The starting design was a nanobody against an ankyrin repeat domain-containing protein from the Cardinium endosymbiont of Dermatophagoides farinae.

Target: MGEQDSQGNTIAHWIVARGRNDMLKVLIEYKVDLNIEGKKGETILHAMITAMDYAITKGDSLLMQYLYYKKDSILNQLLSLPPSRIDFNKEDQFEYTPLALALKLNLYKEIIEKLKEKEEEGLPFKKRKKFKSAHES

Starting design: QVQLQESGGGLVQAGGSLRLSCAASGSPIRGLIAGWYRQAPGKQREFVAISLGDITSYAGSVKGRFTISRDNAKNTVYLQMNSLEPEDTAVYYCNVEKGRVSYWGQGTQVTVSA

Predicted starting complex, target first:
Amino acid sequence: MGEQDSQGNTIAHWIVARGRNDMLKVLIEYKVDLNIEGKKGETILHAMITAMDYAITKGDSLLMQYLYYKKDSILNQLLSLPPSRIDFNKEDQFEYTPLALALKLNLYKEIIEKLKEKEEEGLPFKKRKKFKSAHES
Amino acid sequence: QVQLQESGGGLVQAGGSLRLSCAASGSPIRGLIAGWYRQAPGKQREFVAISLGDITSYAGSVKGRFTISRDNAKNTVYLQMNSLEPEDTAVYYCNVEKGRVSYWGQGTQVTVSA
């Protein structure tokens, strides 16, 4: 499942872009590497964000259900993973993190906020600041 | 219709600092996505910094050295550039997104000499 096509994309990139939340569950269960960069340095997070922009722009409400609205949506499954499984800070070849790309594409504010929270979780020392700030404030 | 005017560019020695300004007119920028991009000769325009309210994100090549900010009362977006390197040499463009329309300034030249 980690094999890359001629553009560098993995099967995970295709699964995410098509909103196949059923197949993503399988990849997560089998511990497939979810951080492999595909076309233009994109991770599956970038692919998800690009697919969301497409779905919103084209009015593809069914795709958006699988990407975002469903309880087991692509977004919710990836948000549930620890930093050891998926890196929300990884940049594409244009230096966009997933958060930066979501901002550029002007996605829904709730999506942007969730990506910001996950980006911050990838900074273990700074996430422990709340525990230590009890001594500083 | 949003009109954007960049200023503050110029020639600076490596290690120096510059502050770019982007004055917006025609619409308040409060609550809008605003950003900075740059284009060196022969290269594609590349992302530098972007903001929405207090949420900011930076290209890895400038993180820790550049800071995007805004003054809503002056309807202006800023880019503070510290520890400049020759590789930062480019035309810098301001961007604002409104109603799914992207607005751009004409750019301001930044040249960093060794």

Residues are numbered sequentially along each chain, with no antibody numbering scheme. The structures and binding effects here, however plausible, were computed and not measured.

The binder sat with CDR2 against a helical patch formed by target Leu99, Ala100, Leu103, Lys104, Ile112 and Lys116. Its framework residues Phe47, Gly60 and Ser61 met the target loop around Glu95. Ile33 in CDR1 touched target Asn106, and Arg100 in CDR3 formed a salt bridge with target Asp53.

## Candidate 1: position 58

The first replacement was tyrosine 58 to serine in CDR2, where the tyrosine had only grazed target Glu91 and Glu95. The modeled complex suggested tighter binding, and this became the working design. Serine kept just a faint contact with Glu91. The ring was evidently dispensable, though the contacts did not explain the gain.

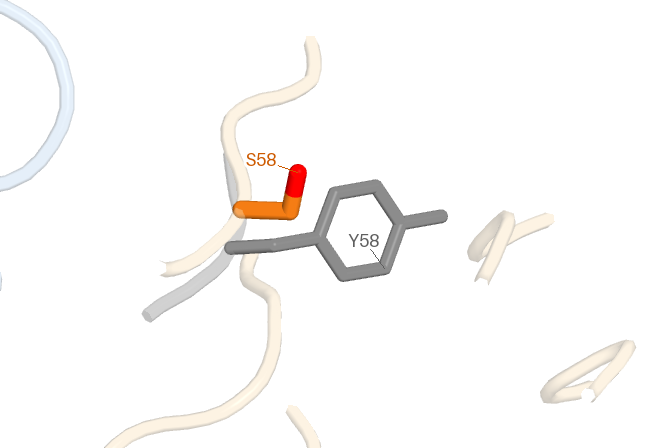
Tyrosine 58 to serine, with the old side chain gray and the new one orange; target residues, blue in these close-ups, are too distant to appear. Each close-up shows one of several predicted models, with close polar atoms joined by dashes; the text goes by what most predictions agree on, which may be fewer bonds.

## Candidate 2: positions 57 and 59

Binder serine 57 to asparagine was paired with alanine 59 to histidine. The serine had hydrogen-bonded to target Thr97 and rested against Leu99 and Ala100, while the alanine lay against Glu95. The mutant was expected to bind far less avidly than the working design and was dropped. It had no reliable pose. Both side chains grew and may have crowded the interface, but neither could be blamed alone.

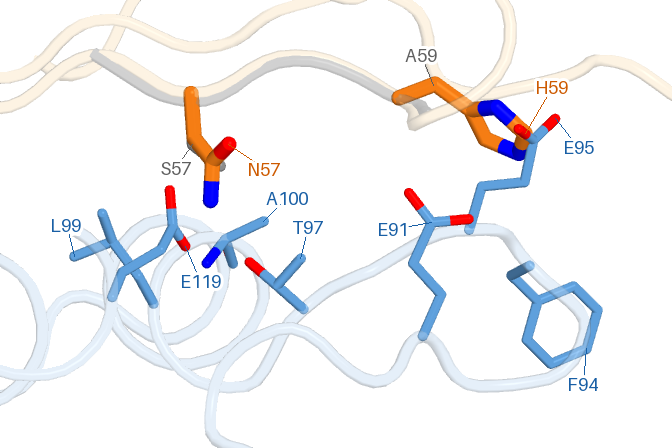
Serine 57 to asparagine and alanine 59 to histidine, overlaid on the earlier pose near target Glu95, Thr97, Leu99 and Ala100.

## Candidate 3: position 33

Isoleucine 33 to leucine altered a CDR1 residue that touched target Leu103 and Asn106. The predicted binding call was a large loss, so isoleucine stayed. Leucine met Lys104 instead, and binder Gly60 lost its backbone hydrogen bond to target Glu95. Moving the branch point outward probably changed the fit enough to shift the binder.

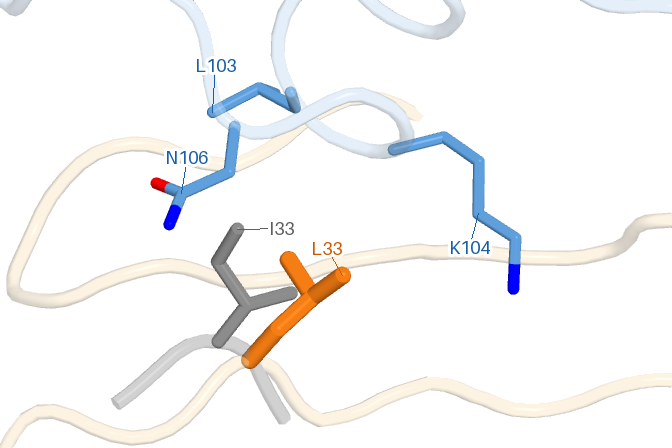
Isoleucine 33 to leucine beside target Leu103, Lys104 and Asn106.

## Candidate 4: position 50

Isoleucine 50 to aspartate changed a CDR2 residue nestled against target Ala100, Leu103 and Lys104. The variant was predicted to associate far less readily and was set aside. No dependable pose emerged. Despite the nearby lysine, this spot probably needed nonpolar bulk, and burying a carboxylate is costly.

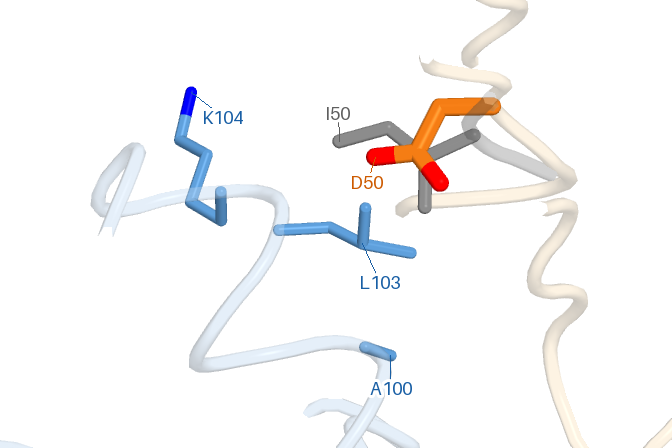
Isoleucine 50 to aspartate, overlaid on the earlier pose by target Ala100, Leu103 and Lys104.

## Candidate 5: position 57

Binder serine 57 to methionine changed only the residue lying against target Thr97, Leu99 and Ala100. In computed binding, the advantage went heavily to the working design, which was kept. The variant could not be placed with confidence. Methionine might have suited the nonpolar neighbors chemically, but there was probably too little room.

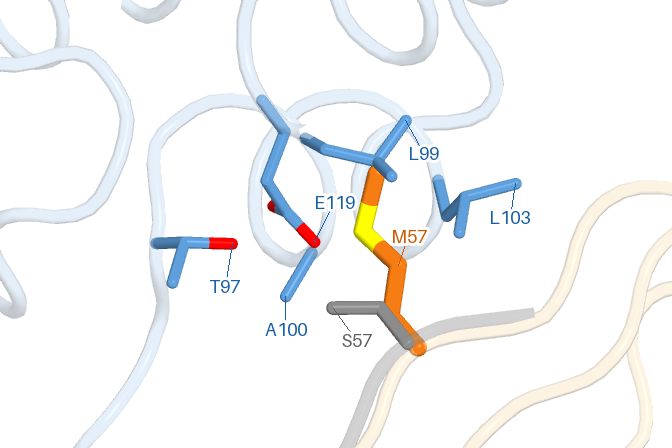
Serine 57 to methionine, overlaid on the earlier pose near target Thr97, Leu99, Ala100 and Leu103.

## Candidate 6: position 53

Binder glycine 53 to aspartate fell at a CDR2 position with no steady target contact. Modeling suggested that it tightened binding, and it joined Ser58 in the working design. The aspartate made no steady contact either. Meanwhile, binder Leu52 lost its contact with target Leu103, and binder Ser57 its hydrogen bond to Thr97. The contacts did not explain the gain, though replacing glycine may have steadied the loop.

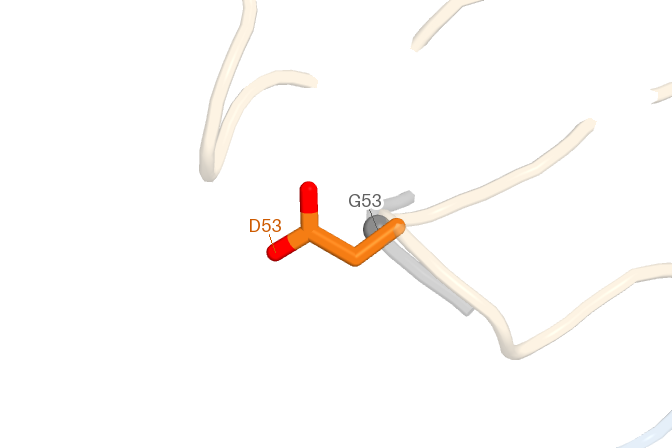
Glycine 53 to aspartate, with no target residue near enough to draw.

## Candidate 7: position 28

Proline 28 to serine altered a CDR1 residue with no lasting hold on the target. The mutant was expected to bind about as well as the working design and was not adopted. Serine was similarly disengaged, so this position seemed to matter little.

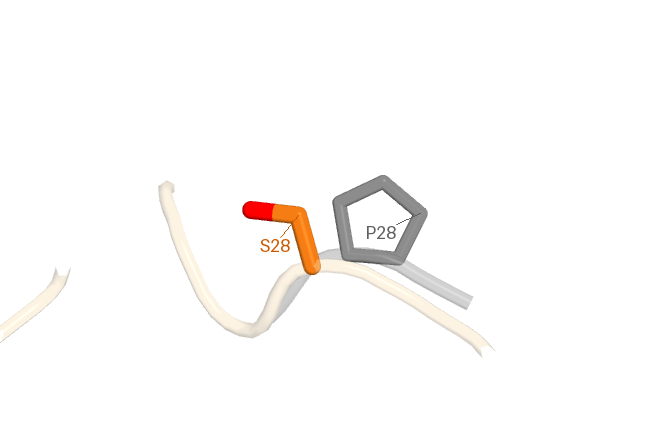
Proline 28 to serine, with no target residue in range.

## Candidate 8: positions 33 and 97

Binder isoleucine 33 to valine came with glutamate 97 to isoleucine in CDR3. Ile33 had touched target Leu103 and Asn106, while Glu97 had no steady partner. The predicted binding call was a gain, and both entered the working design.

Val33 kept the Leu103 contact, and Ile97 settled against target Lys104 and Asn106. Binder Gly99 gained a backbone hydrogen bond to Asn106, and binder Ile55 gained contact with target Leu99. A nonpolar residue lying along the lysine's hydrocarbon stem may have drawn CDR3 in, but the two replacements were never tested separately.

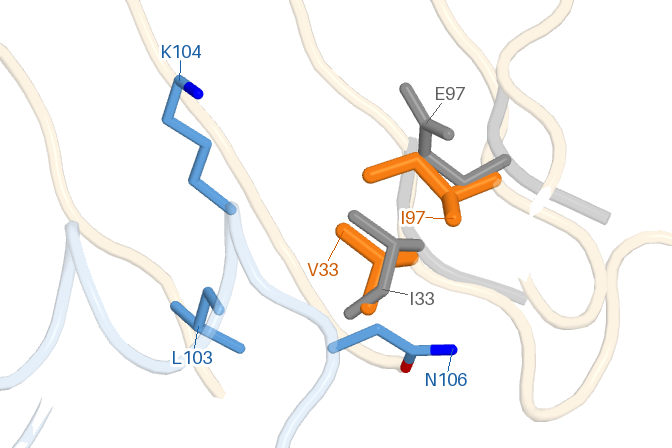
Isoleucine 33 to valine and glutamate 97 to isoleucine beside target Leu103, Lys104 and Asn106.

## Candidate 9: position 54

Aspartate 54 to tryptophan changed a CDR2 residue that had no consistent target contact. The variant was predicted to associate far less readily and was discarded. It gave no trustworthy pose, and the old contacts offered no explanation. The large ring may have crowded the nearby helix, or the loop may have needed aspartate for its shape.

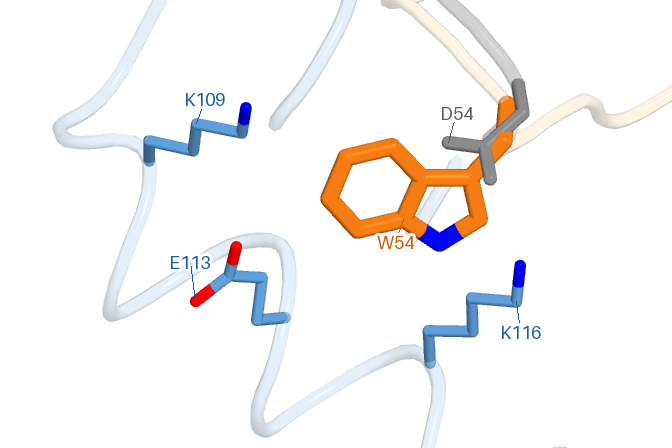
Aspartate 54 to tryptophan, overlaid on the earlier pose near target Lys109, Glu113 and Lys116.

## Candidate 10: position 50

Isoleucine 50 to proline altered the binder residue resting on target Ala100, Leu103 and Lys104. The binding prediction strongly favored the working design, so isoleucine remained. The variant found no convincing pose. Like aspartate, proline probably could not cover this patch as isoleucine did, and it may also have distorted the strand.

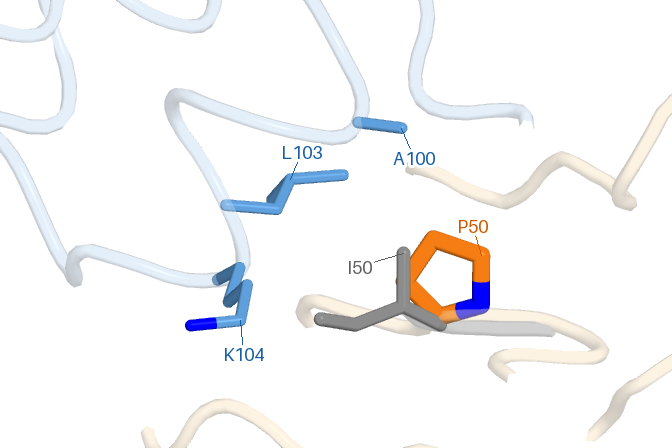
Isoleucine 50 to proline, overlaid on the earlier pose by target Ala100, Leu103 and Lys104.

## Candidate 11: position 33

Valine 33 to leucine changed a binder residue now touching only target Leu103. The model suggested much looser binding, and valine was retained. The complex had no reliable pose. With leucine faring badly in two backgrounds, the site appeared to prefer side chains that branch next to the backbone, as valine and isoleucine do.

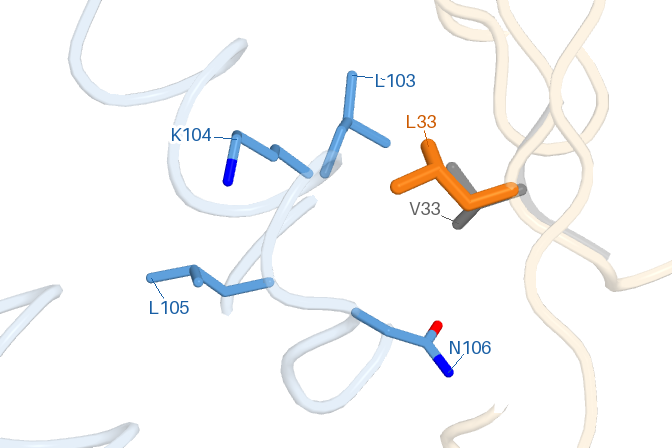
Valine 33 to leucine, overlaid on the earlier pose near target Leu103, Lys104, Leu105 and Asn106.

## Candidate 12: position 51

Serine 51 to valine altered a CDR2 residue that just brushed target Leu103. The mutant was expected to bind much as the working design did and was not carried forward. Valine made no steady contact. Binder Asp53 gained a salt bridge to target Lys109 while binder Ile50 lost touch with Ala100, changes that may have offset each other.

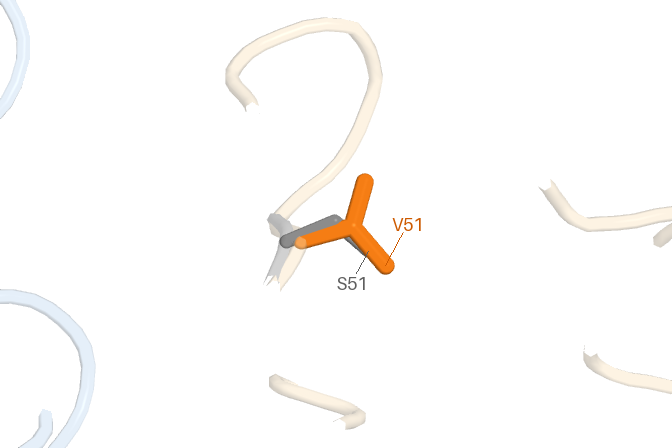
Serine 51 to valine, with no target residue close enough to show.

## Candidate 13: position 57

Binder serine 57 to tyrosine replaced a residue that by now touched only target Ala100. The computed binding call was a large loss, and serine stayed. Tyrosine hydrogen-bonded to target Glu91 and lay against Thr97 and Ala100. However, binder Gly60 lost its hydrogen bond to Glu95, and binder Ile97 left Lys104. The ring probably levered the binder out of place, consistent with the other large residues tried here.

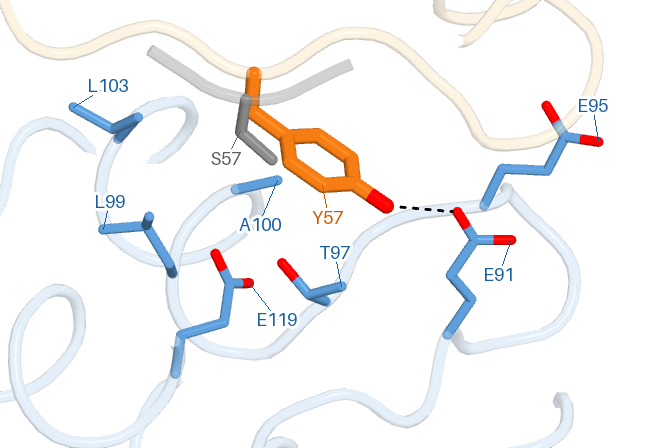
Serine 57 to tyrosine among target Glu91, Glu95, Thr97 and Ala100.

## Candidate 14: positions 55 and 59

Isoleucine 55 to valine was combined with alanine 59 to valine in CDR2. Ile55 had rested on target Leu99, Ile112 and Lys116, and Ala59 on Glu95. The variant was predicted to associate far less readily, and neither replacement was kept.

Val55 no longer reached Ile112. Val59 still touched Glu95, but binder Phe47 lost its contact with that residue, and Gly60 and Ser61 lost their backbone hydrogen bonds to it. Shortening at 55, crowding at 59, or both could have been responsible.

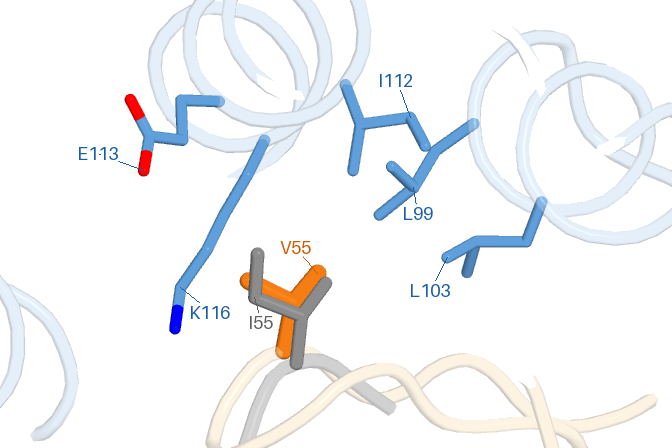
Isoleucine 55 to valine, from the paired replacement, near target Leu99, Leu103, Ile112 and Lys116.

## Candidate 15: position 55

Isoleucine 55 to glutamate changed only the binder residue covering target Leu99, Ile112 and Lys116. In predicted binding, the working design had a wide advantage and was kept. The variant could not be confidently positioned. Any attraction to Lys116 was probably outweighed by placing a charge against leucine and isoleucine.

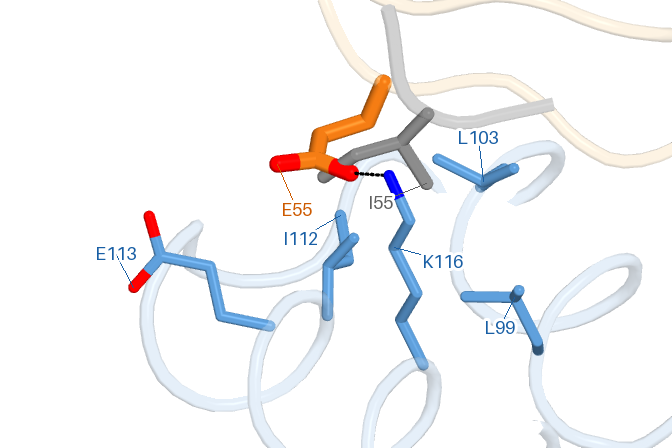
Isoleucine 55 to glutamate, overlaid on the earlier pose near target Leu99, Ile112 and Lys116.

## Final design and the target's preferences

The best design overall was candidate 8, carrying Val33, Asp53, Ser58 and Ile97. It was predicted to bind far better than the starting design, with a confidently modeled interface.

Final design: QVQLQESGGGLVQAGGSLRLSCAASGSPIRGLVAGWYRQAPGKQREFVAISLDDITSSAGSVKGRFTISRDNAKNTVYLQMNSLEPEDTAVYYCNVIKGRVSYWGQGTQVTVSA

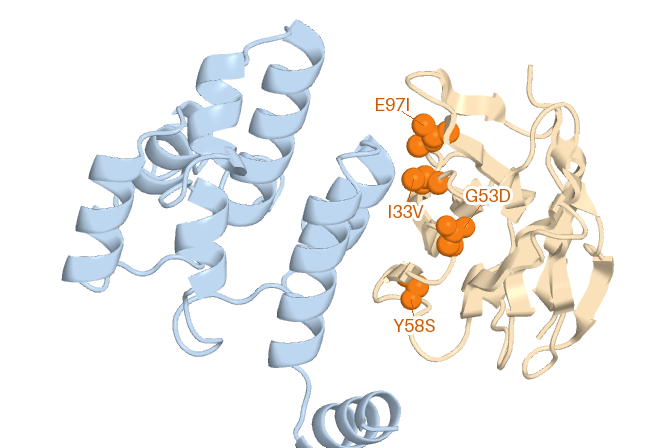
The final complex, with the target pale blue, the binder pale orange and the side chains that differ from the start as orange spheres.

The predictions favored nonpolar coverage of the target's helical patch, with binder Ile50 on Ala100, Leu103 and Lys104, and binder Ile55 on Leu99, Ile112 and Lys116. Binder Leu52 and Val33 added to the cover over Leu103. The pairing of Val33 with Ile97 was favored, and it brought CDR3 against target Lys104 and Asn106.

At the target loop, the predictions favored preserving the hold of binder Phe47, Gly60 and Ser61 on Glu95. Small residues suited this region: serine at binder positions 57 and 58, and alanine at 59, although 59 was never varied alone. Aspartate was preferred to glycine at binder position 53, without a clear contact to explain it.

The changes to avoid, by these predictions, were larger side chains at binder position 57, acidic residues at 50 or 55, proline at 50, leucine at 33 and tryptophan at 54.